An exposed leucine, set in a helix among charged and polar neighbours, is the most distinctive residue of this site on the target, a TraR/DksA family transcriptional regulator from Rhodanobacteraceae.

Target sequence: MKEHPDFDKAFLATQRHRLIGMRDELLSMANFASHEQSDLQREAGGEAHDDADSAERLAIEENNEAQLSALTRRLAKIKRAIEKIDTGSYGISDRSGEPITRARLLAMPEAIYAAHEA

The starting design is an 83-residue minibinder: SKDEKIRKLRKELADLMIEAMGKENMMDNPKDSDEIKAAKKKAIDAYKKFKKIYKKDKSVKKQLKALQAVAKAYKELSKLLNQ

Predicted starting complex, target first:
């Protein structure tokens, strides 16, 4: 019989609050890419204003694929961790059903796998 | 293609923002302050506008601008709900 981590409501509420703050911080990164594009391409040629901006954005977007992928992956983990808190499965690995240690959850609130599984 | 992969990542991110708020948080609640009601409307409207642009318009600039609007509205709403 597997032991389920037994976290009190105060711990879960603290972790949920931390996860929300982490989520909001990550959303600031989406604004970063747009700001950089605006600075780099203020005189792009083109027939329409939107078309010139599209070429500029496409070039930067190709360089930022890894950044967007990492942001999306991290945000998905944060979302899943919050869902697990709300449904009562926080602290149980999505991969194996094994417990995720309290120490790991304190260091990485968005953890959805045990350390050896990551 | 790489362009289509990046386009889909933008949509996935917008979807994640709305999903992370949860259905109950996005529903009209009579107990919400006027500020929260306005922020919810802005977030919903920004997401709907993003979906229309995503479906109809391949312009990277328009899609990024619409995505930024979703992120900004979502961040504002999250701050109000978690004060």

All structures here are generated by a model, and every effect on binding is predicted from them, not measured.

That leucine is target Leu27, and binder Met17 rests against it. Along the binder's first helix, Leu9, Leu13 and Leu16 cover a target stretch that includes Leu68, Leu71, Thr72 and Leu75. Salt bridges flank them, from binder Lys5 to target Glu65 and from binder Glu19 to target Lys79. The binder's third helix reaches target Ile20, Arg23, Asp24 and Ser28. Each trial mutates the best design so far, called the reference.

Trial 1 is I6V+A71D, and predicted affinity falls. Binder Ile6 lies against target Glu61 and Glu65, while binder Ala71 grazes target Leu27. The variant cannot be placed reliably, so its contacts are unknown. A carboxylate beside a leucine could be costly, but so could shortening Ile6.

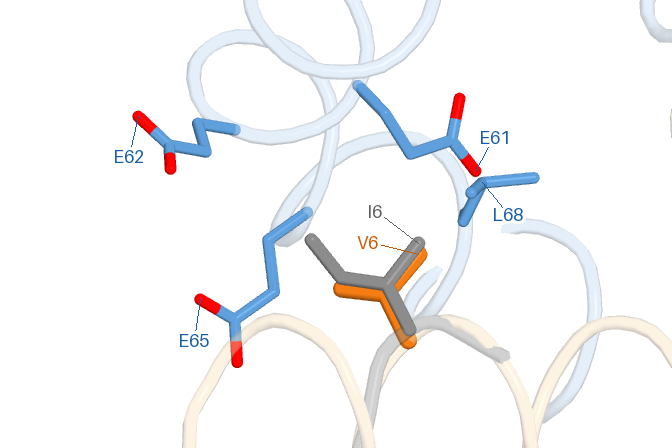
I6V, with the variant laid onto the earlier pose, shows the old side chain in gray, the new in orange, and target Glu61, Glu62, Glu65 and Leu68 in blue. These views use one predicted model apiece and draw its polar contacts as dashes; some don't hold up in repeat predictions, and the text doesn't count them.

Trial 2, E12K+K75L, raises predicted affinity. Binder position 12 contacts target Thr72 with either charge. At binder position 75, lysine's hydrogen bond to target Ser28 gives way to leucine packing against Asp24, Leu27 and Ser28. Covering the exposed leucine plausibly helps, though neither mutation is tested alone. Both enter the reference.

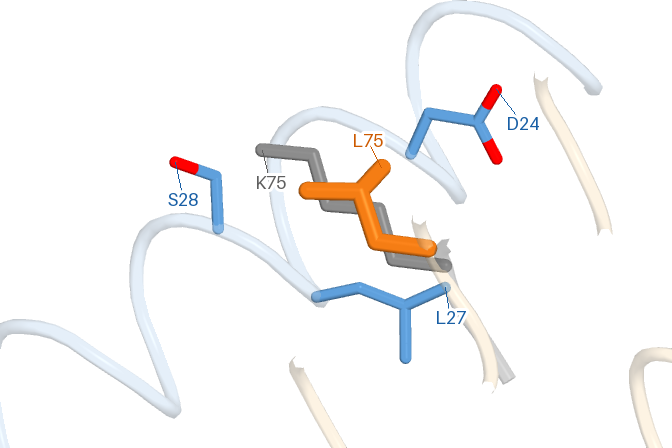
K75L beside target Asp24, Leu27 and Ser28.

With M17L+L75K in trial 3, predicted affinity falls. Binder Leu17 still meets target Leu27, but the restored Lys75 trades its packing for the old hydrogen bond to target Ser28, and binder Ala20 loses target Arg23. This fits a preference for leucine at binder position 75, although M17L may share the blame.

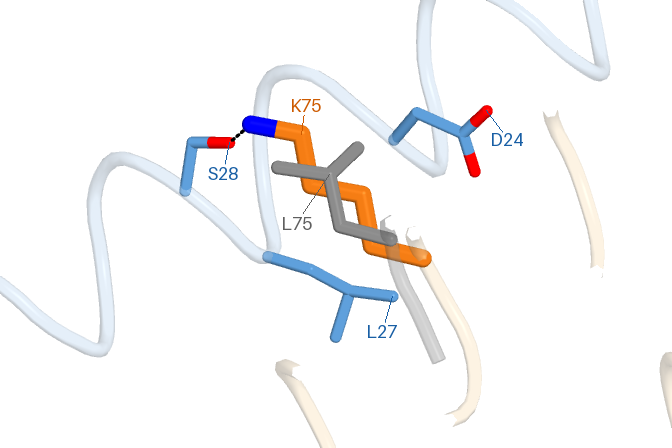
L75K with target Asp24, Leu27 and Ser28.

Trial 4 makes K2Y+K12L, which lowers predicted affinity. Binder Lys2 forms a salt bridge with target Glu62, whereas tyrosine makes a backbone hydrogen bond with Glu65 and leans on Leu68. Binder Leu12 reaches beyond target Thr72 to Leu75 and Ala76. However, the binder shifts and its Leu16 loses target Thr72 and Ala76, so the new contacts may come at the expense of better ones.

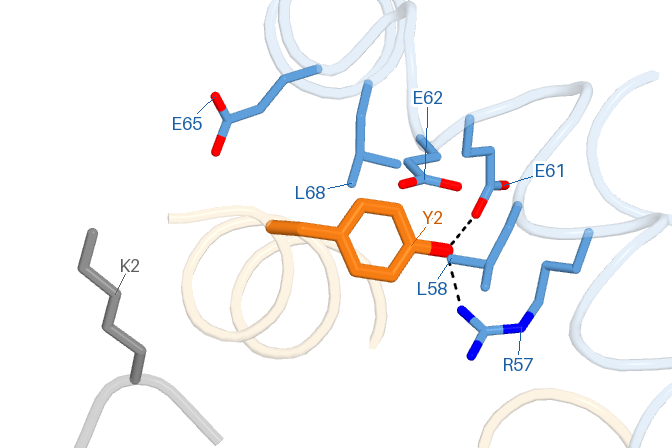
K2Y near target Glu62, Glu65 and Leu68, with the old binder laid onto the new pose.

For L9A+L75F in trial 5, predicted affinity drops. Binder Leu9 spans target Glu65, Leu68 and Ser69, while alanine reaches only Leu68. Binder Phe75 keeps the same partners as leucine. Lost packing at position 9 is the simpler explanation, but the bulkier ring may also fit less well.

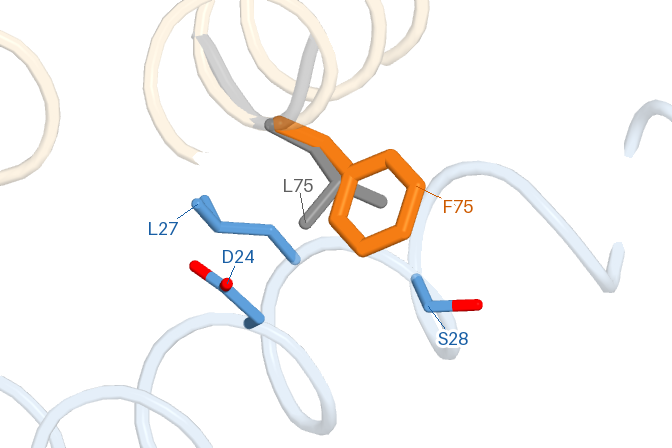
L75F against target Asp24, Leu27 and Ser28, with the old binder laid onto the new pose.

Trial 6 is R10I alone, and predicted affinity rises sharply. Both side chains only brush target Leu68, so direct contact does not explain the gain. Elsewhere, binder Leu13, Ala20 and Leu64 pick up target Leu71, Lys79 and Leu68, respectively. Removing a long, charged side chain may let the helices settle against this hydrophobic patch. The reference now carries Ile10.

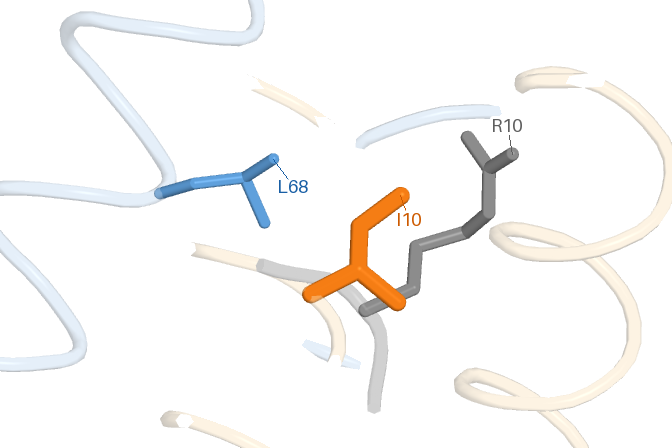
R10I next to target Leu68.

M17I, in trial 7, leaves predicted affinity essentially unchanged. Isoleucine keeps methionine's contact with target Leu27, although binder Ala20 no longer packs against target Arg23. The position seems to accept another sizeable hydrophobic residue, and the reference keeps Met17.

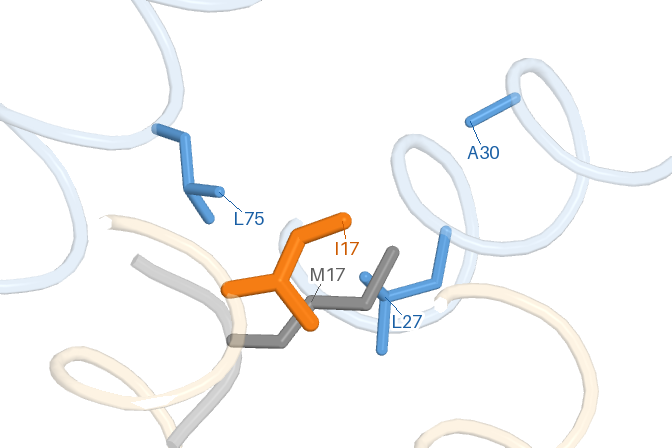
M17I among target Leu27, Ala30 and Leu75.

Trial 8 combines L13R+M17V, and predicted affinity falls steeply. Binder Leu13 sits against target Leu71, whereas arginine lies along Leu68 and hydrogen-bonds to the backbone of Ala30. The shorter binder Val17 scarcely reaches target Leu27. The binder also shifts, and its Leu9 loses target Leu68 and Ser69. Both a charge among leucines and thinner cover for Leu27 could contribute.

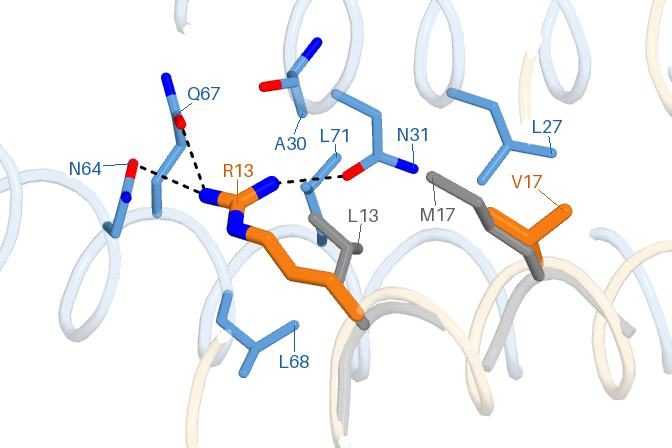
L13R+M17V near target Leu27, Ala30, Leu68 and Leu71, with the old binder laid onto the new pose.

In trial 9, L13H+L64E brings a large fall in predicted affinity. Binder His13 keeps target Leu71, adds Leu68 and Thr72, and hydrogen-bonds to the threonine. Binder Glu64 gives up leucine's packing against target Leu68. Polar groups are costly to strip of water, which may outweigh the new bond, though the mutations cannot be judged separately.

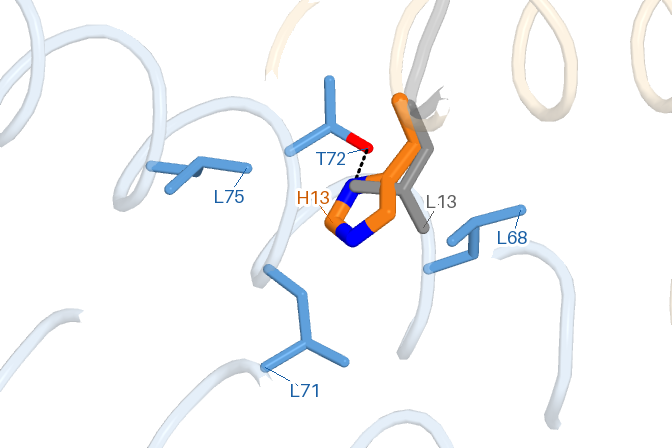
L13H surrounded by target Leu68, Leu71, Thr72 and Leu75.

Trial 10 tries K12Q, and predicted affinity holds steady. Binder Lys12 rests on target Thr72, which glutamine only skims, so neither that contact nor the positive charge appears essential. Lys12 stays.

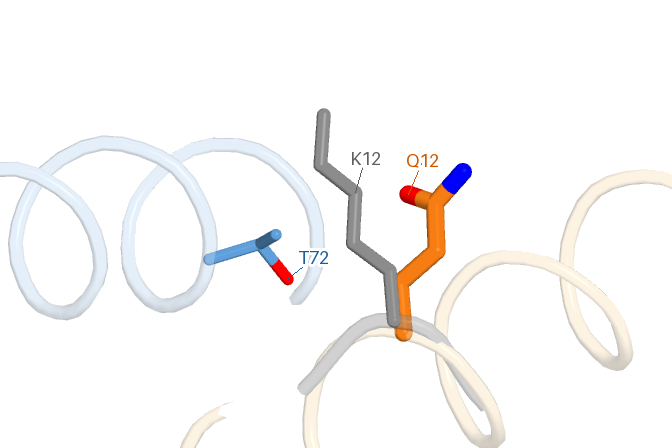
K12Q beside target Thr72.

With L16M+Y74L in trial 11, predicted affinity rises. Binder Met16 retains target Thr72, Leu75 and Ala76 but lets go of Lys79. Binder Leu74 meets target Leu27, as tyrosine does, and binder Leu13 takes over from Lys12 against target Thr72. Flexible methionine or compact leucine may fit more comfortably, but the contacts do not say which. Both are carried forward.

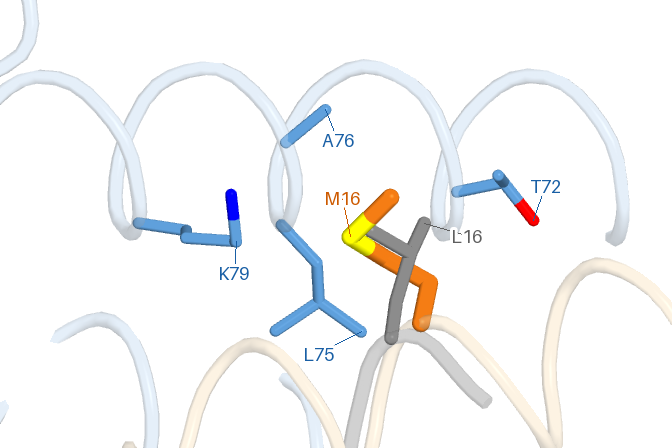
L16M with target Thr72, Leu75, Ala76 and Lys79.

Trial 12, N25Q, makes no real difference to predicted affinity. This binder loop residue hardly reaches target Arg23 with either amide, consistent with a peripheral role. The reference keeps Asn25.

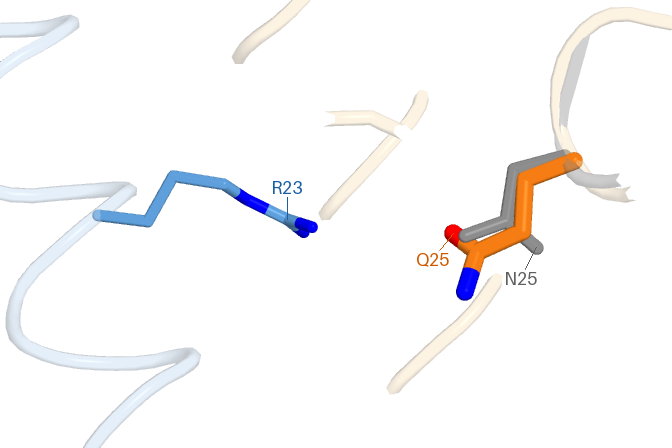
N25Q near target Arg23, with the old binder laid onto the new pose.

Trial 13 introduces L13I+V60I, and predicted affinity declines. Binder Ile13 keeps target Leu71 but exchanges Thr72 for Leu68. Binder position 60 goes from no consistent contact to a glancing one with target Glu62. Isoleucine branches closer to the backbone than leucine, so shape may matter at position 13, though V60I is not ruled out.

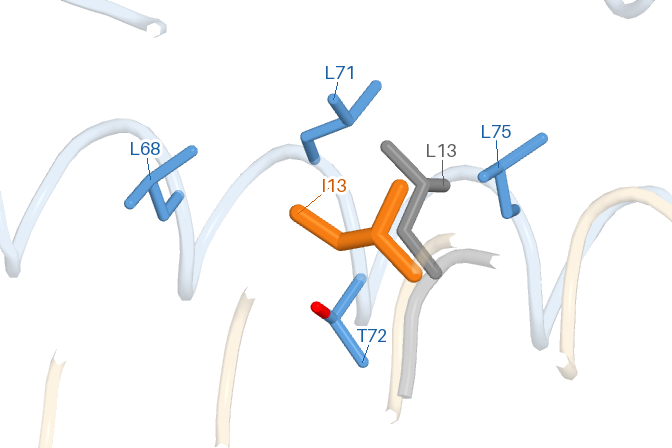
L13I among target Leu68, Leu71, Thr72 and Leu75.

M21W+Q68S lowers predicted affinity in trial 14. Binder Trp21 lies against target Arg23, as methionine does. Binder Ser68 replaces glutamine's packing on target Asn31 with hydrogen bonds to the backbone of Ala30 and Phe32. Binder Leu64 and Leu67 also gain target Phe32, but binder Ala71 loses target Ala30 and Asn31, and binder Ala20 loses its backbone hydrogen bond with Arg23. The exchange appears unfavorable, whichever mutation drives it.

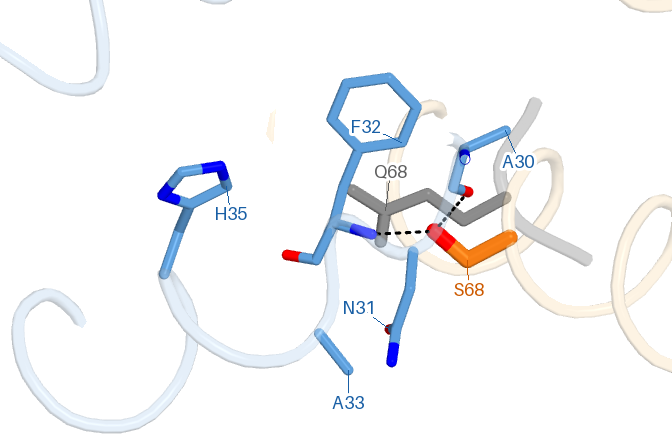
Q68S beside target Ala30, Asn31 and Phe32.

For L64K+Q68K in trial 15, predicted affinity stays about level. Binder position 64 swaps a marginal contact with target Leu68 for one with Asn64. Binder Lys68 preserves the packing against target Asn31, presumably through its long aliphatic stem. Neither mutation is kept.

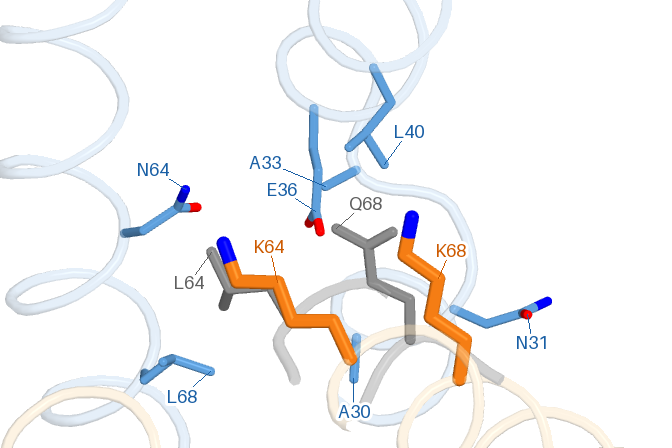
L64K+Q68K near target Asn31, Asn64 and Leu68.

Trial 16 is I10V+M21F, and predicted affinity barely moves. Binder Val10 packs against target Leu68, as Ile10 does in the current reference, and binder Phe21 replaces methionine against target Arg23. Binder Ala20 loses its hydrogen bond with that arginine while binder Gln83 gains one, perhaps compensating. The reference stands.

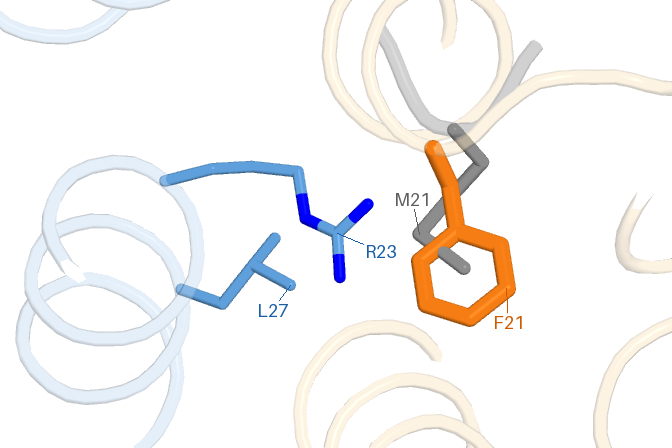
M21F with target Arg23 and Leu27.

The best design overall comes from trial 11. It carries R10I+E12K+L16M+Y74L+K75L, its predicted affinity is far above that of the start, and its interface is modelled with confidence.

Final sequence: SKDEKIRKLIKKLADMMIEAMGKENMMDNPKDSDEIKAAKKKAIDAYKKFKKIYKKDKSVKKQLKALQAVAKALLELSKLLNQ

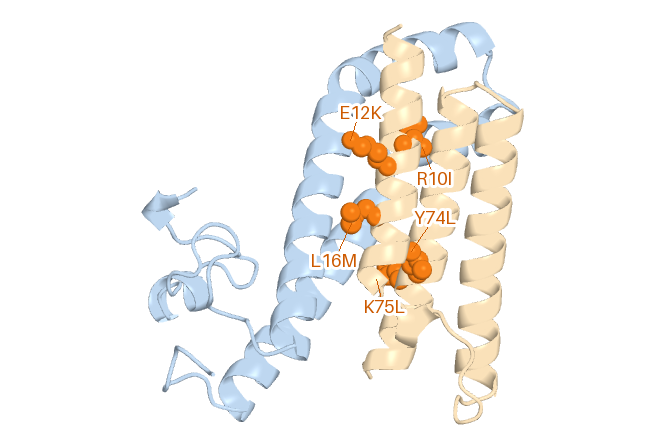
The whole final complex, with the target in pale blue, the binder in pale orange and side chains that differ from the start as orange spheres.

Against this target, the predictions favor hydrophobic cover for the leucines on both helices of the site. Along target Leu68, Leu71, Thr72 and Leu75, that means binder Leu9, Leu13 and Met16, with isoleucine or probably valine at position 10, where replacing arginine gives the only gain traced to a single mutation. Around target Leu27, they favor methionine or isoleucine at binder position 17 and leucines at 74 and 75, though Met16, Leu74 and Leu75 each arrive with another mutation.

The best design also keeps a polar rim: binder Lys5 pairs with target Glu65, binder Ser78 hydrogen-bonds to target Arg23 and Asp24, and a long side chain at binder position 68 rests on target Asn31. Binder positions 12 and 25 tolerate glutamine. Judging from paired mutations, the predictions discourage polar or charged residues at binder position 13, aspartate at 71, lysine at 75 and shortened side chains at 9, 17 or 68. They give no reason to trade established packing for an extra hydrogen bond.